Design review of a minibinder against ribosomal protein bS16

The target was small ribosomal subunit protein bS16 from Chloroflexota, with the sequence: MVRLRLKRIGAKKQPSYRVIAIDKEAPRDGRALDVVGQYNPRTQPETIELDEARVYHWLSVGAQPSESVVVLLKKMGTYERFERFKAGEDVEVLVAEYQKVEAARKINPQTRRDDIAANKKKAEKAEA

The starting minibinder had the sequence: SPEYARRLRRLLRRLARLRRRVRRAYARFRRAYFGSRDPEEIDRALERFRRLADRFFRLYVRIGRLIGKAGEDDRPVVREAREVLDA

In silico complex, binder last:
């Protein structure tokens, strides 16, 4: 059975994750079957980026998301779009809709706090 | 239309065959990963599984697009397609 779960890829004390498909019985650092997204909890709000077409693929073959991944899929509205995908809606339309959701989070000042801080430092250096 | 139904059924037969190949490739990967543990066998089995899974998904998407173009006369074959997609 395939699961969708988070795989840590960040430095110690700087967690960052890939969303991966992996066999349920594989060890934590086992071979991933696919990479379907990334999650950075250190931004405000957290950065969630998904390849929803690949997510639909894994869900369509019965992959079970971990509790952590379920939270991400709910936040991005992925389950509702997956039901529309199963009903025959064009995957490109669904992914375009998803991209608007993802972009709206980046425009929110809280979503972009890490980016805003980095840009501020660049601007201050350039002006100095 | 009869041409729509023939086209859709042809794709569904192809999808069913490909699904079986994907399932067999996954079983082979599992036997390598949890059984023999030969790194080269694992890599080859995973790569084959991924290629077949990608082909399966592309065909799945193409079938979904064709379903979206169905007319009212095509409802029986669309029901058949839904069952195959959900298998």
């Amino acid at each position: 059975m395939v699961r969708l779960r988070l795989k840590r890829i960040g430095a110690k004390k700087q967690p960052s994750y890939r969303v991966i498909a992996i066999d349920k019985e594989a060890p934590r650092d086992g071979r991933a079957l696919d990479v379907v997204g990334q999650y950075n909890p250190r931004t405000q709000p957290e950065t969630i980026e998904l390849d929803e077409a690949r997510v639909y693929h894994w869900l369509s073959v019965g992959a079970q998301p971990s509790e952590s991944v379920v939270v991400l899929l709910k936040k991005m509205g992925t389950y509702e779009r997956f039901e529309r995908f199963k009903a025959g809606e064009d995957v490109e339309v669904l992914v375009a809709e998803y991209q608007k959701v993802e972009a709206a989070r980046k425009i929110n000042p809280q979503t972009r706090r890490d980016d805003i801080a980095a840009n501020k430092k660049k601007a201050e250096k350039a002006e100095a | 239309s009869p041409e729509y139904a023939r086209r859709l059924r042809r794709l569904l037969r192809r999808l069913a065959r490909l699904r079986r190949r994907v399932r067999r490739a996954y079983a082979r990967f599992r036997r390598a990963y949890f059984g023999s543990r030969d790194p080269e066998e694992i890599d080859r089995a995973l790569e084959r599984f991924r290629r077949l899974a990608d082909r399966f998904f592309r065909l799945y998407v193409r079938i979904g697009r064709l379903i979206g173009k169905a007319g009212e006369d095509d409802r029986p074959v669309v029901r058949e397609a839904r069952e195959v997609l959900d298998a």

All structures and binding outcomes here were predicted by computation, and none was measured.

Under Ser1→Gly, the predicted affinity of the binder stayed about the same. The residue sat in the loop at the binder's amino terminus, where neither serine nor glycine made steady contact with the target. Elsewhere, binder Asp86 came near the like charge of target Glu83, with no evident net cost. The starting design remained the parent sequence.

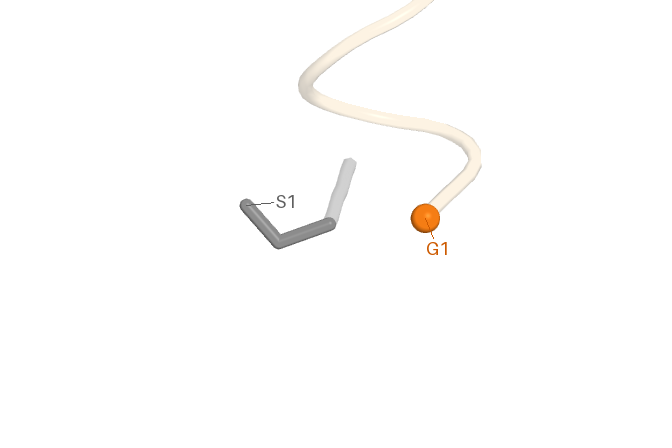
Ser1→Gly is shown with the old side chain in gray and the new in orange; target residues, blue in close-ups, are too distant to appear here. Only one of the repeated predictions is pictured each time, with dashes for its possible hydrogen bonds; a bond that most other predictions lack is treated as absent in the text.

The triple mutation Phe34→Asn/Tyr60→Leu/Arg65→Leu in the binder greatly weakened predicted binding. In the parent sequence, Phe34 on helix 1 lay against target Asp23, Glu25 and Ala26. On helix 2, Tyr60 rested on target Ser60 and Phe85, and Arg65 formed a salt bridge with target Asp90. The mutant could not be placed reliably on the target and was dropped. Removing aromatic surface and a charge pair together probably loosened both helices, but no single mutation could be blamed.

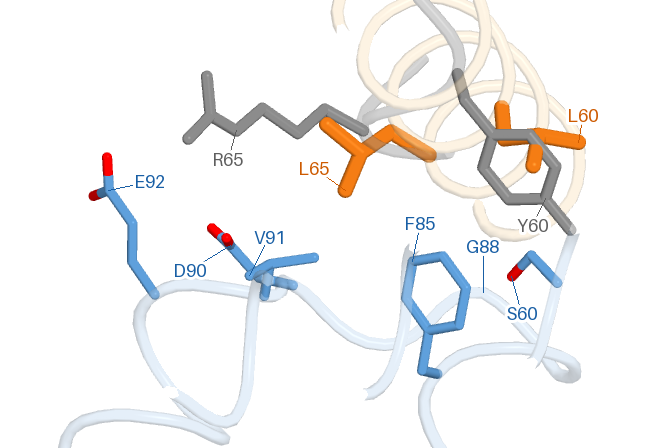
Tyr60→Leu and Arg65→Leu are shown with target residues including Ser60, Phe85 and Asp90.

In this binder, Tyr33→Asp sharply reduced predicted binding. The helix 1 tyrosine had lain against target Arg31 and hydrogen-bonded to its backbone, whereas the aspartate design had no dependable bound arrangement. An acid might seem a natural partner for arginine, but aspartate was probably too short to reach that backbone, and it lacked a flat ring for the arginine to rest against.

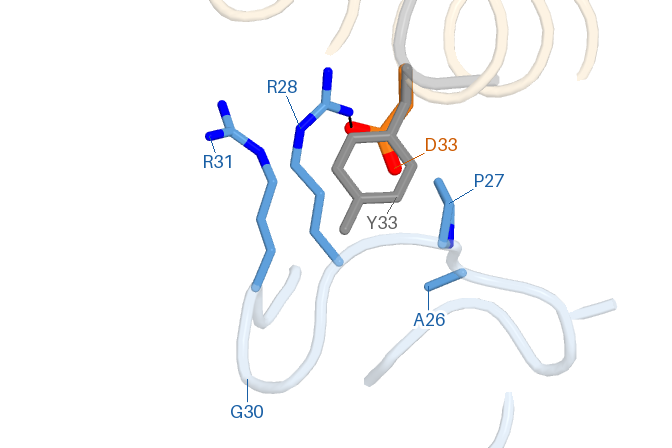
Tyr33→Asp is shown with target Ala26, Pro27, Arg28, Gly30 and Arg31.

Introducing Pro39→Glu left modelled binding essentially intact. Neither residue, early in binder helix 2, held a steady contact with the target in this comparison, which fitted the neutral result. The parent sequence stayed as it was.

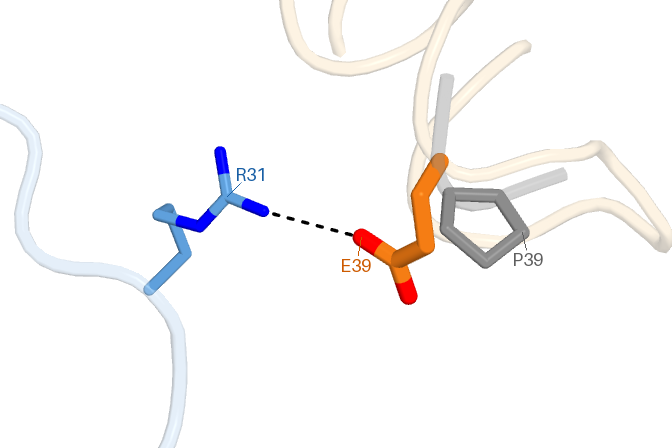
Pro39→Glu is shown with target Arg31.

Under Tyr33→Asp/Phe34→His/Leu46→Ile, the computed affinity fell steeply. These mutations altered both rings that met the target between Asp23 and Arg31, along with a helix 2 leucine that had nestled against target Arg31 and Leu33. No trustworthy complex emerged. Tyr33→Asp had already caused a large loss alone, so this design said little about the other mutations.

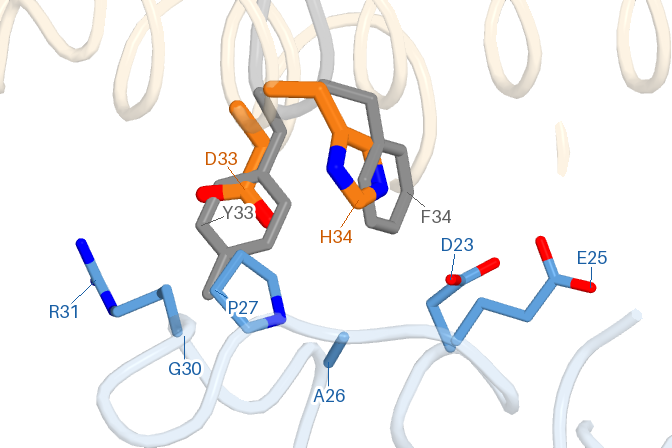
Tyr33→Asp and Phe34→His are shown with target residues including Asp23, Glu25, Ala26 and Arg31.

The helix 2 mutation Ile42→Gln in the binder weakened predicted binding. Both side chains only grazed target Arg31, so the contacts did not explain the loss. The isoleucine may have supported nearby binder residues in a way that polar glutamine could not.

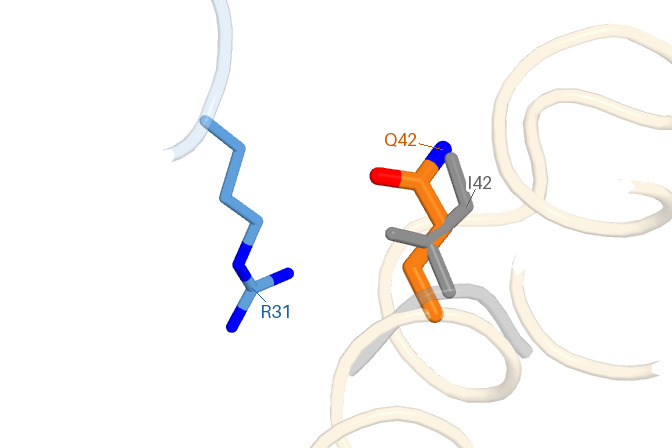
Ile42→Gln is shown with target Arg31.

In this binder, Arg30→Ala reduced modelled binding. The arginine had reached from helix 1 to form salt bridges with target Asp23 and Glu25, while alanine made no lasting contact. The likely cost was leaving this acidic patch without its positive partner.

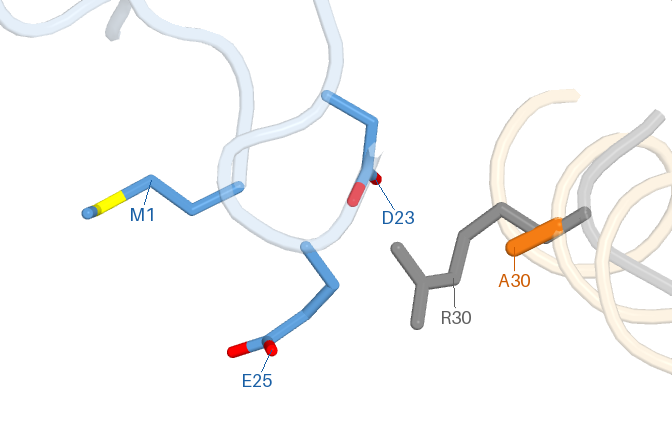
Arg30→Ala is shown with target Met1, Asp23 and Glu25.

Introducing Arg30→His lowered predicted binding as well. Histidine made a hydrogen bond to target Glu25, but the salt bridges were gone. It is shorter than arginine and mostly uncharged at neutral pH, so the results at this position suggested a need for both reach and positive charge. Arg30 was retained.

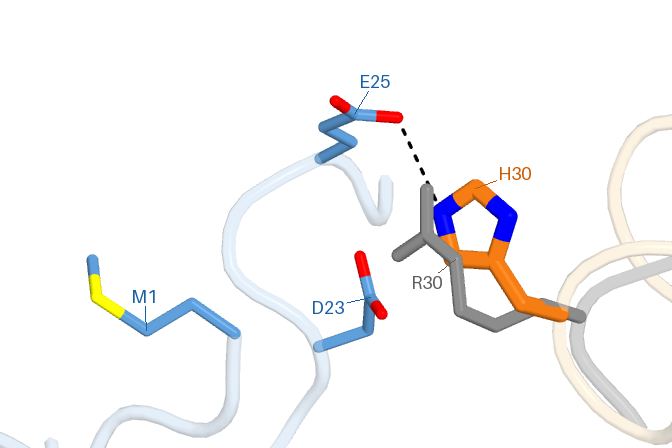
Arg30→His is shown with target Met1, Asp23 and Glu25.

Under Ala53→Thr/Phe57→Leu/Arg65→Tyr, all on binder helix 2, the expected affinity moved downward. Thr53 settled against target His57, which alanine had only brushed. Leu57 kept the phenylalanine's contacts with target His57 and Phe85 but lost target Tyr56. Tyr65 gave up the salt bridge to target Asp90 and merely skimmed target Gly88. The losses plausibly outweighed the added threonine contact, although the separate effects were unresolved.

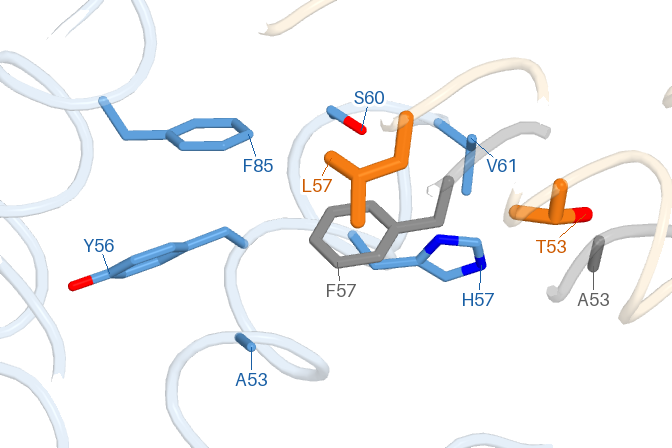
Phe57→Leu and Ala53→Thr are shown with target residues including Tyr56, His57 and Phe85.

The helix 1 mutation Phe29→Ile in the binder severely weakened computed binding. Phenylalanine had made a hydrophobic contact with target Leu33, and with isoleucine the binder's position became uncertain. Hydrophobic character alone was apparently insufficient, perhaps because the shorter, branched side chain could not fill the space of the ring.

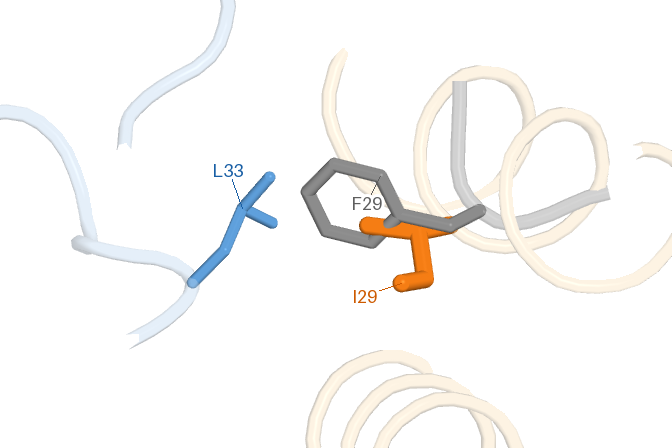
Phe29→Ile is shown with target Leu33.

In this binder, Tyr33→His reduced predicted binding. Histidine made only glancing contact with target Ala26, Pro27, Gly30 and Arg31, losing both the tyrosine's close fit against Arg31 and its backbone hydrogen bond. The penalty was milder than with aspartate, suggesting that a smaller ring could do part of the job. Tyrosine stayed in the parent sequence.

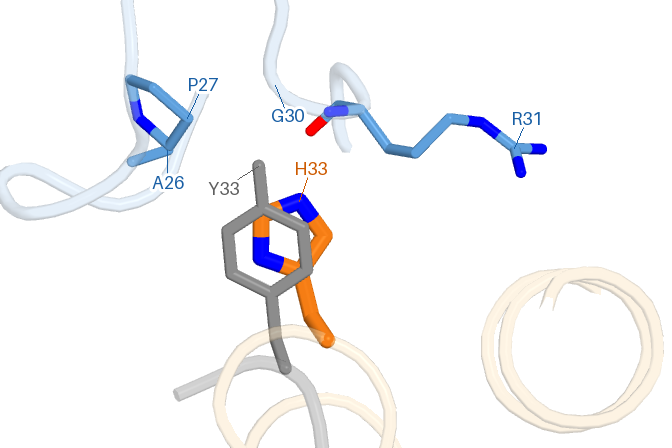
Tyr33→His is shown with target Ala26, Pro27, Gly30 and Arg31.

Introducing Phe29→Val lowered modelled binding by a large margin. Where the parent sequence held a ring against target Leu33, the mutant gave no reliable complex to inspect. Valine branches near the backbone like isoleucine and is smaller still, so it probably shared the same difficulty of fit.

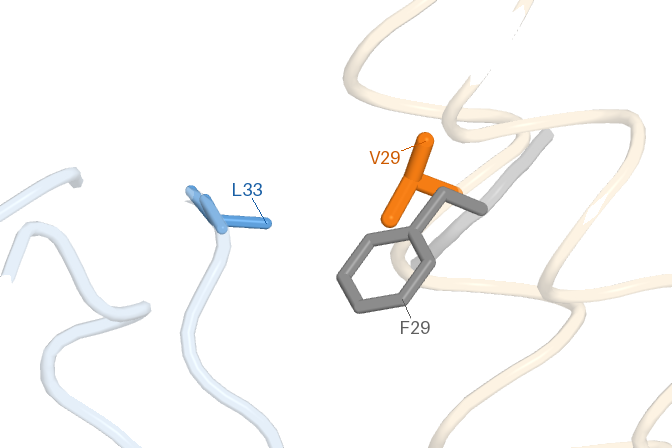
Phe29→Val is shown with target Leu33.

Under Pro39→Glu/Arg50→Lys/Lys69→Arg, the predicted affinity moved upward, and this design became the parent sequence. Of these helix 2 positions, only 50 was in steady contact with the target. Arg50 had hydrogen-bonded to the backbone of target Leu33 and paired with target Asp34, but it also lay near the positive charge of target Arg54. Lysine kept the hydrogen bond while losing both the salt bridge and the close approach to Arg54. Elsewhere, binder Arg30 gained packing against target Asp23. Relief of charge repulsion was a plausible explanation, particularly as Pro39→Glu had been neutral alone, but Arg50→Lys was never isolated and the credit belonged to the set.

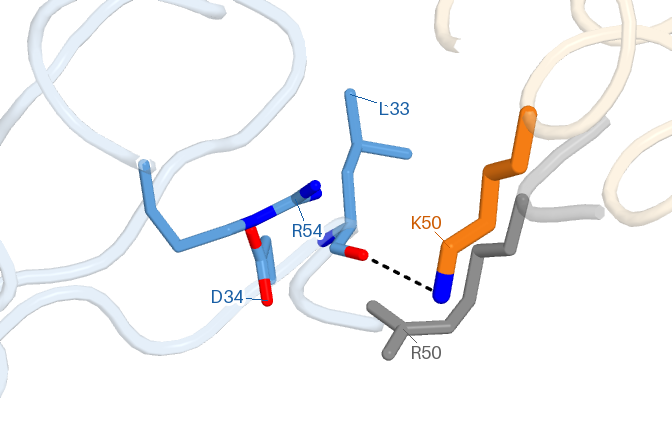
Arg50→Lys is shown with target Leu33, Asp34 and Arg54.

The helix 3 mutation Arg82→His in the binder greatly strengthened predicted binding and was carried forward. Arginine had lightly touched target Ala87, and histidine lightly touched both target Lys86 and Ala87. So small a change in contacts did not account for the size of the gain. One possibility was that a compact, largely neutral ring suited the surroundings of target Lys86 better than another long, positive side chain.

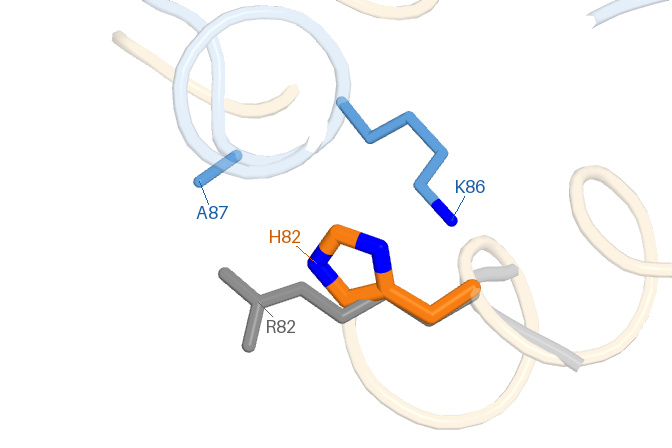
Arg82→His is shown with target Lys86 and Ala87.

In this binder, Ile67→Ala strongly reduced computed binding relative to the new parent sequence. The isoleucine, late in helix 2, had brushed target Lys86, Ala87 and Gly88, and alanine kept no steady contact. A new hydrogen bond between binder Asp54 and target His57 did not make up the difference. The loss exceeded what such faint contacts would suggest, so the isoleucine's bulk may also have held this part of the binder in shape. It was retained.

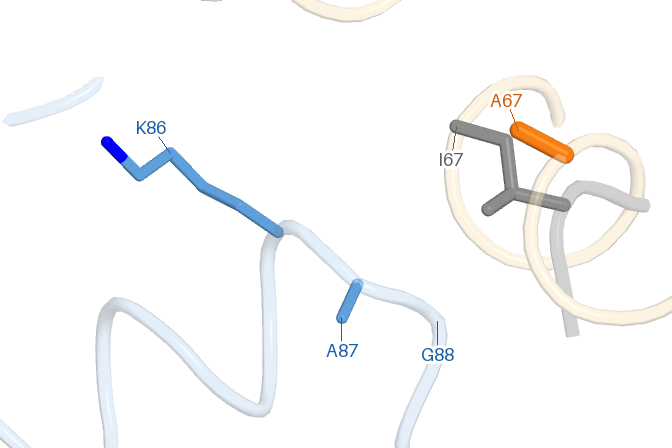
Ile67→Ala is shown with target Lys86, Ala87 and Gly88.

Introducing Phe29→Met lowered predicted binding drastically, and the mutation was discarded. Methionine still lay against target Leu33, but binder Tyr33, one helical turn away, lost its packing against target Arg31. This suggested that Phe29 both touched the target and helped position its neighbor. A need for a broad, rigid ring would also fit the isoleucine and valine results.

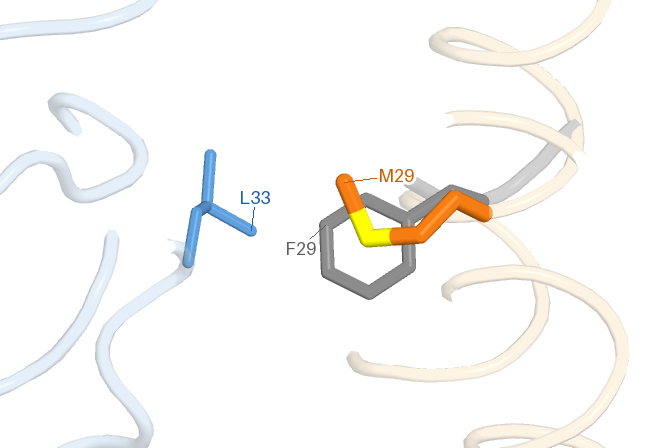
Phe29→Met is shown with target Leu33.

Under Gly64→Thr, the modelled affinity rose, and the mutation was kept. Glycine, on helix 2, had made only marginal contact with target Gly88, whereas threonine fitted against target Phe85 and Lys86. Binder Phe57 also gained contact with target Ser60. The small side chain probably filled a gap, offering nonpolar surface to the target's phenyl ring and to the hydrocarbon portion of its lysine.

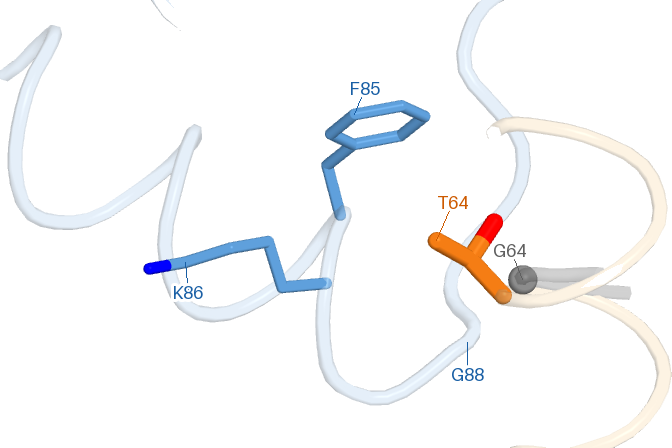
Gly64→Thr is shown with target Phe85, Lys86 and Gly88.

The best design overall carried Pro39→Glu/Arg50→Lys/Gly64→Thr/Lys69→Arg/Arg82→His. It had a confidently modelled interface and was predicted to bind far better than the starting design. Its sequence was: SPEYARRLRRLLRRLARLRRRVRRAYARFRRAYFGSRDEEEIDRALERFKRLADRFFRLYVRITRLIGRAGEDDRPVVREAHEVLDA

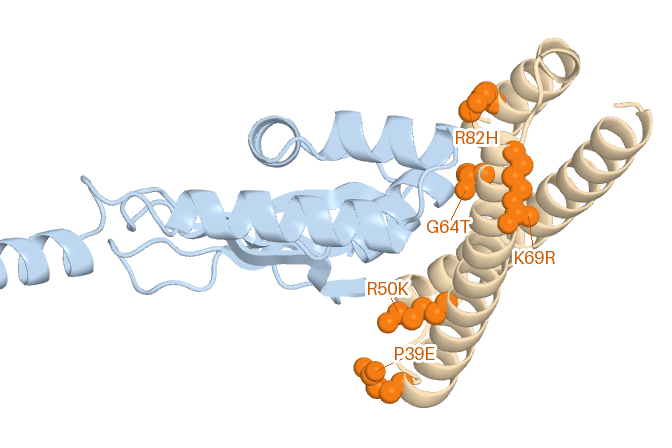
The final complex is shown with the target in pale blue, the binder in pale orange and the side chains that differ from the start as orange spheres.

On binder helix 1, the predictions favored full-sized aromatic side chains alongside a long positive one. Phe29 covered target Leu33, Tyr33 engaged target Arg31 through packing and a backbone hydrogen bond, and Arg30 paired with target Asp23. Single mutations supported each of these choices. Tyr26 met target Met1, Val2 and Asp23, and Phe34 met target Asp23, Glu25 and Ala26, but the first was never varied and the second was changed only in combination.

On helix 2, the favored pattern began with complementary charges. In the final model, binder Glu39 and Asp43 paired with target Arg31, although Glu39 had shown no such contact when introduced. Binder Asp54 paired with target Arg54, Arg65 paired with target Asp90, and Lys50 held the backbone of target Leu33. The rest was mostly close packing, with binder Phe49 against target Trp58 and binder Phe56, Phe57, Tyr60 and Val61 spread over the surface formed by target Tyr56, His57, Ser60, Val61 and Phe85. These preferences rested mainly on modelled contacts. Around target Phe85 to Ala87, single mutations favored threonine over glycine at binder position 64, bulky isoleucine over alanine at 67, and histidine over arginine at 82 on helix 3, where Asp86 also formed a salt bridge with target Lys86.

The predictions argued against aliphatic replacements for binder Phe29, shorter polar residues in place of Tyr33, removal of the charge at Arg30, and probably crowding positive side chains against target Arg54 or Lys86. They also favored keeping binder Ile42 and Ile67, whose light contact with the target understated the computed cost of replacing them.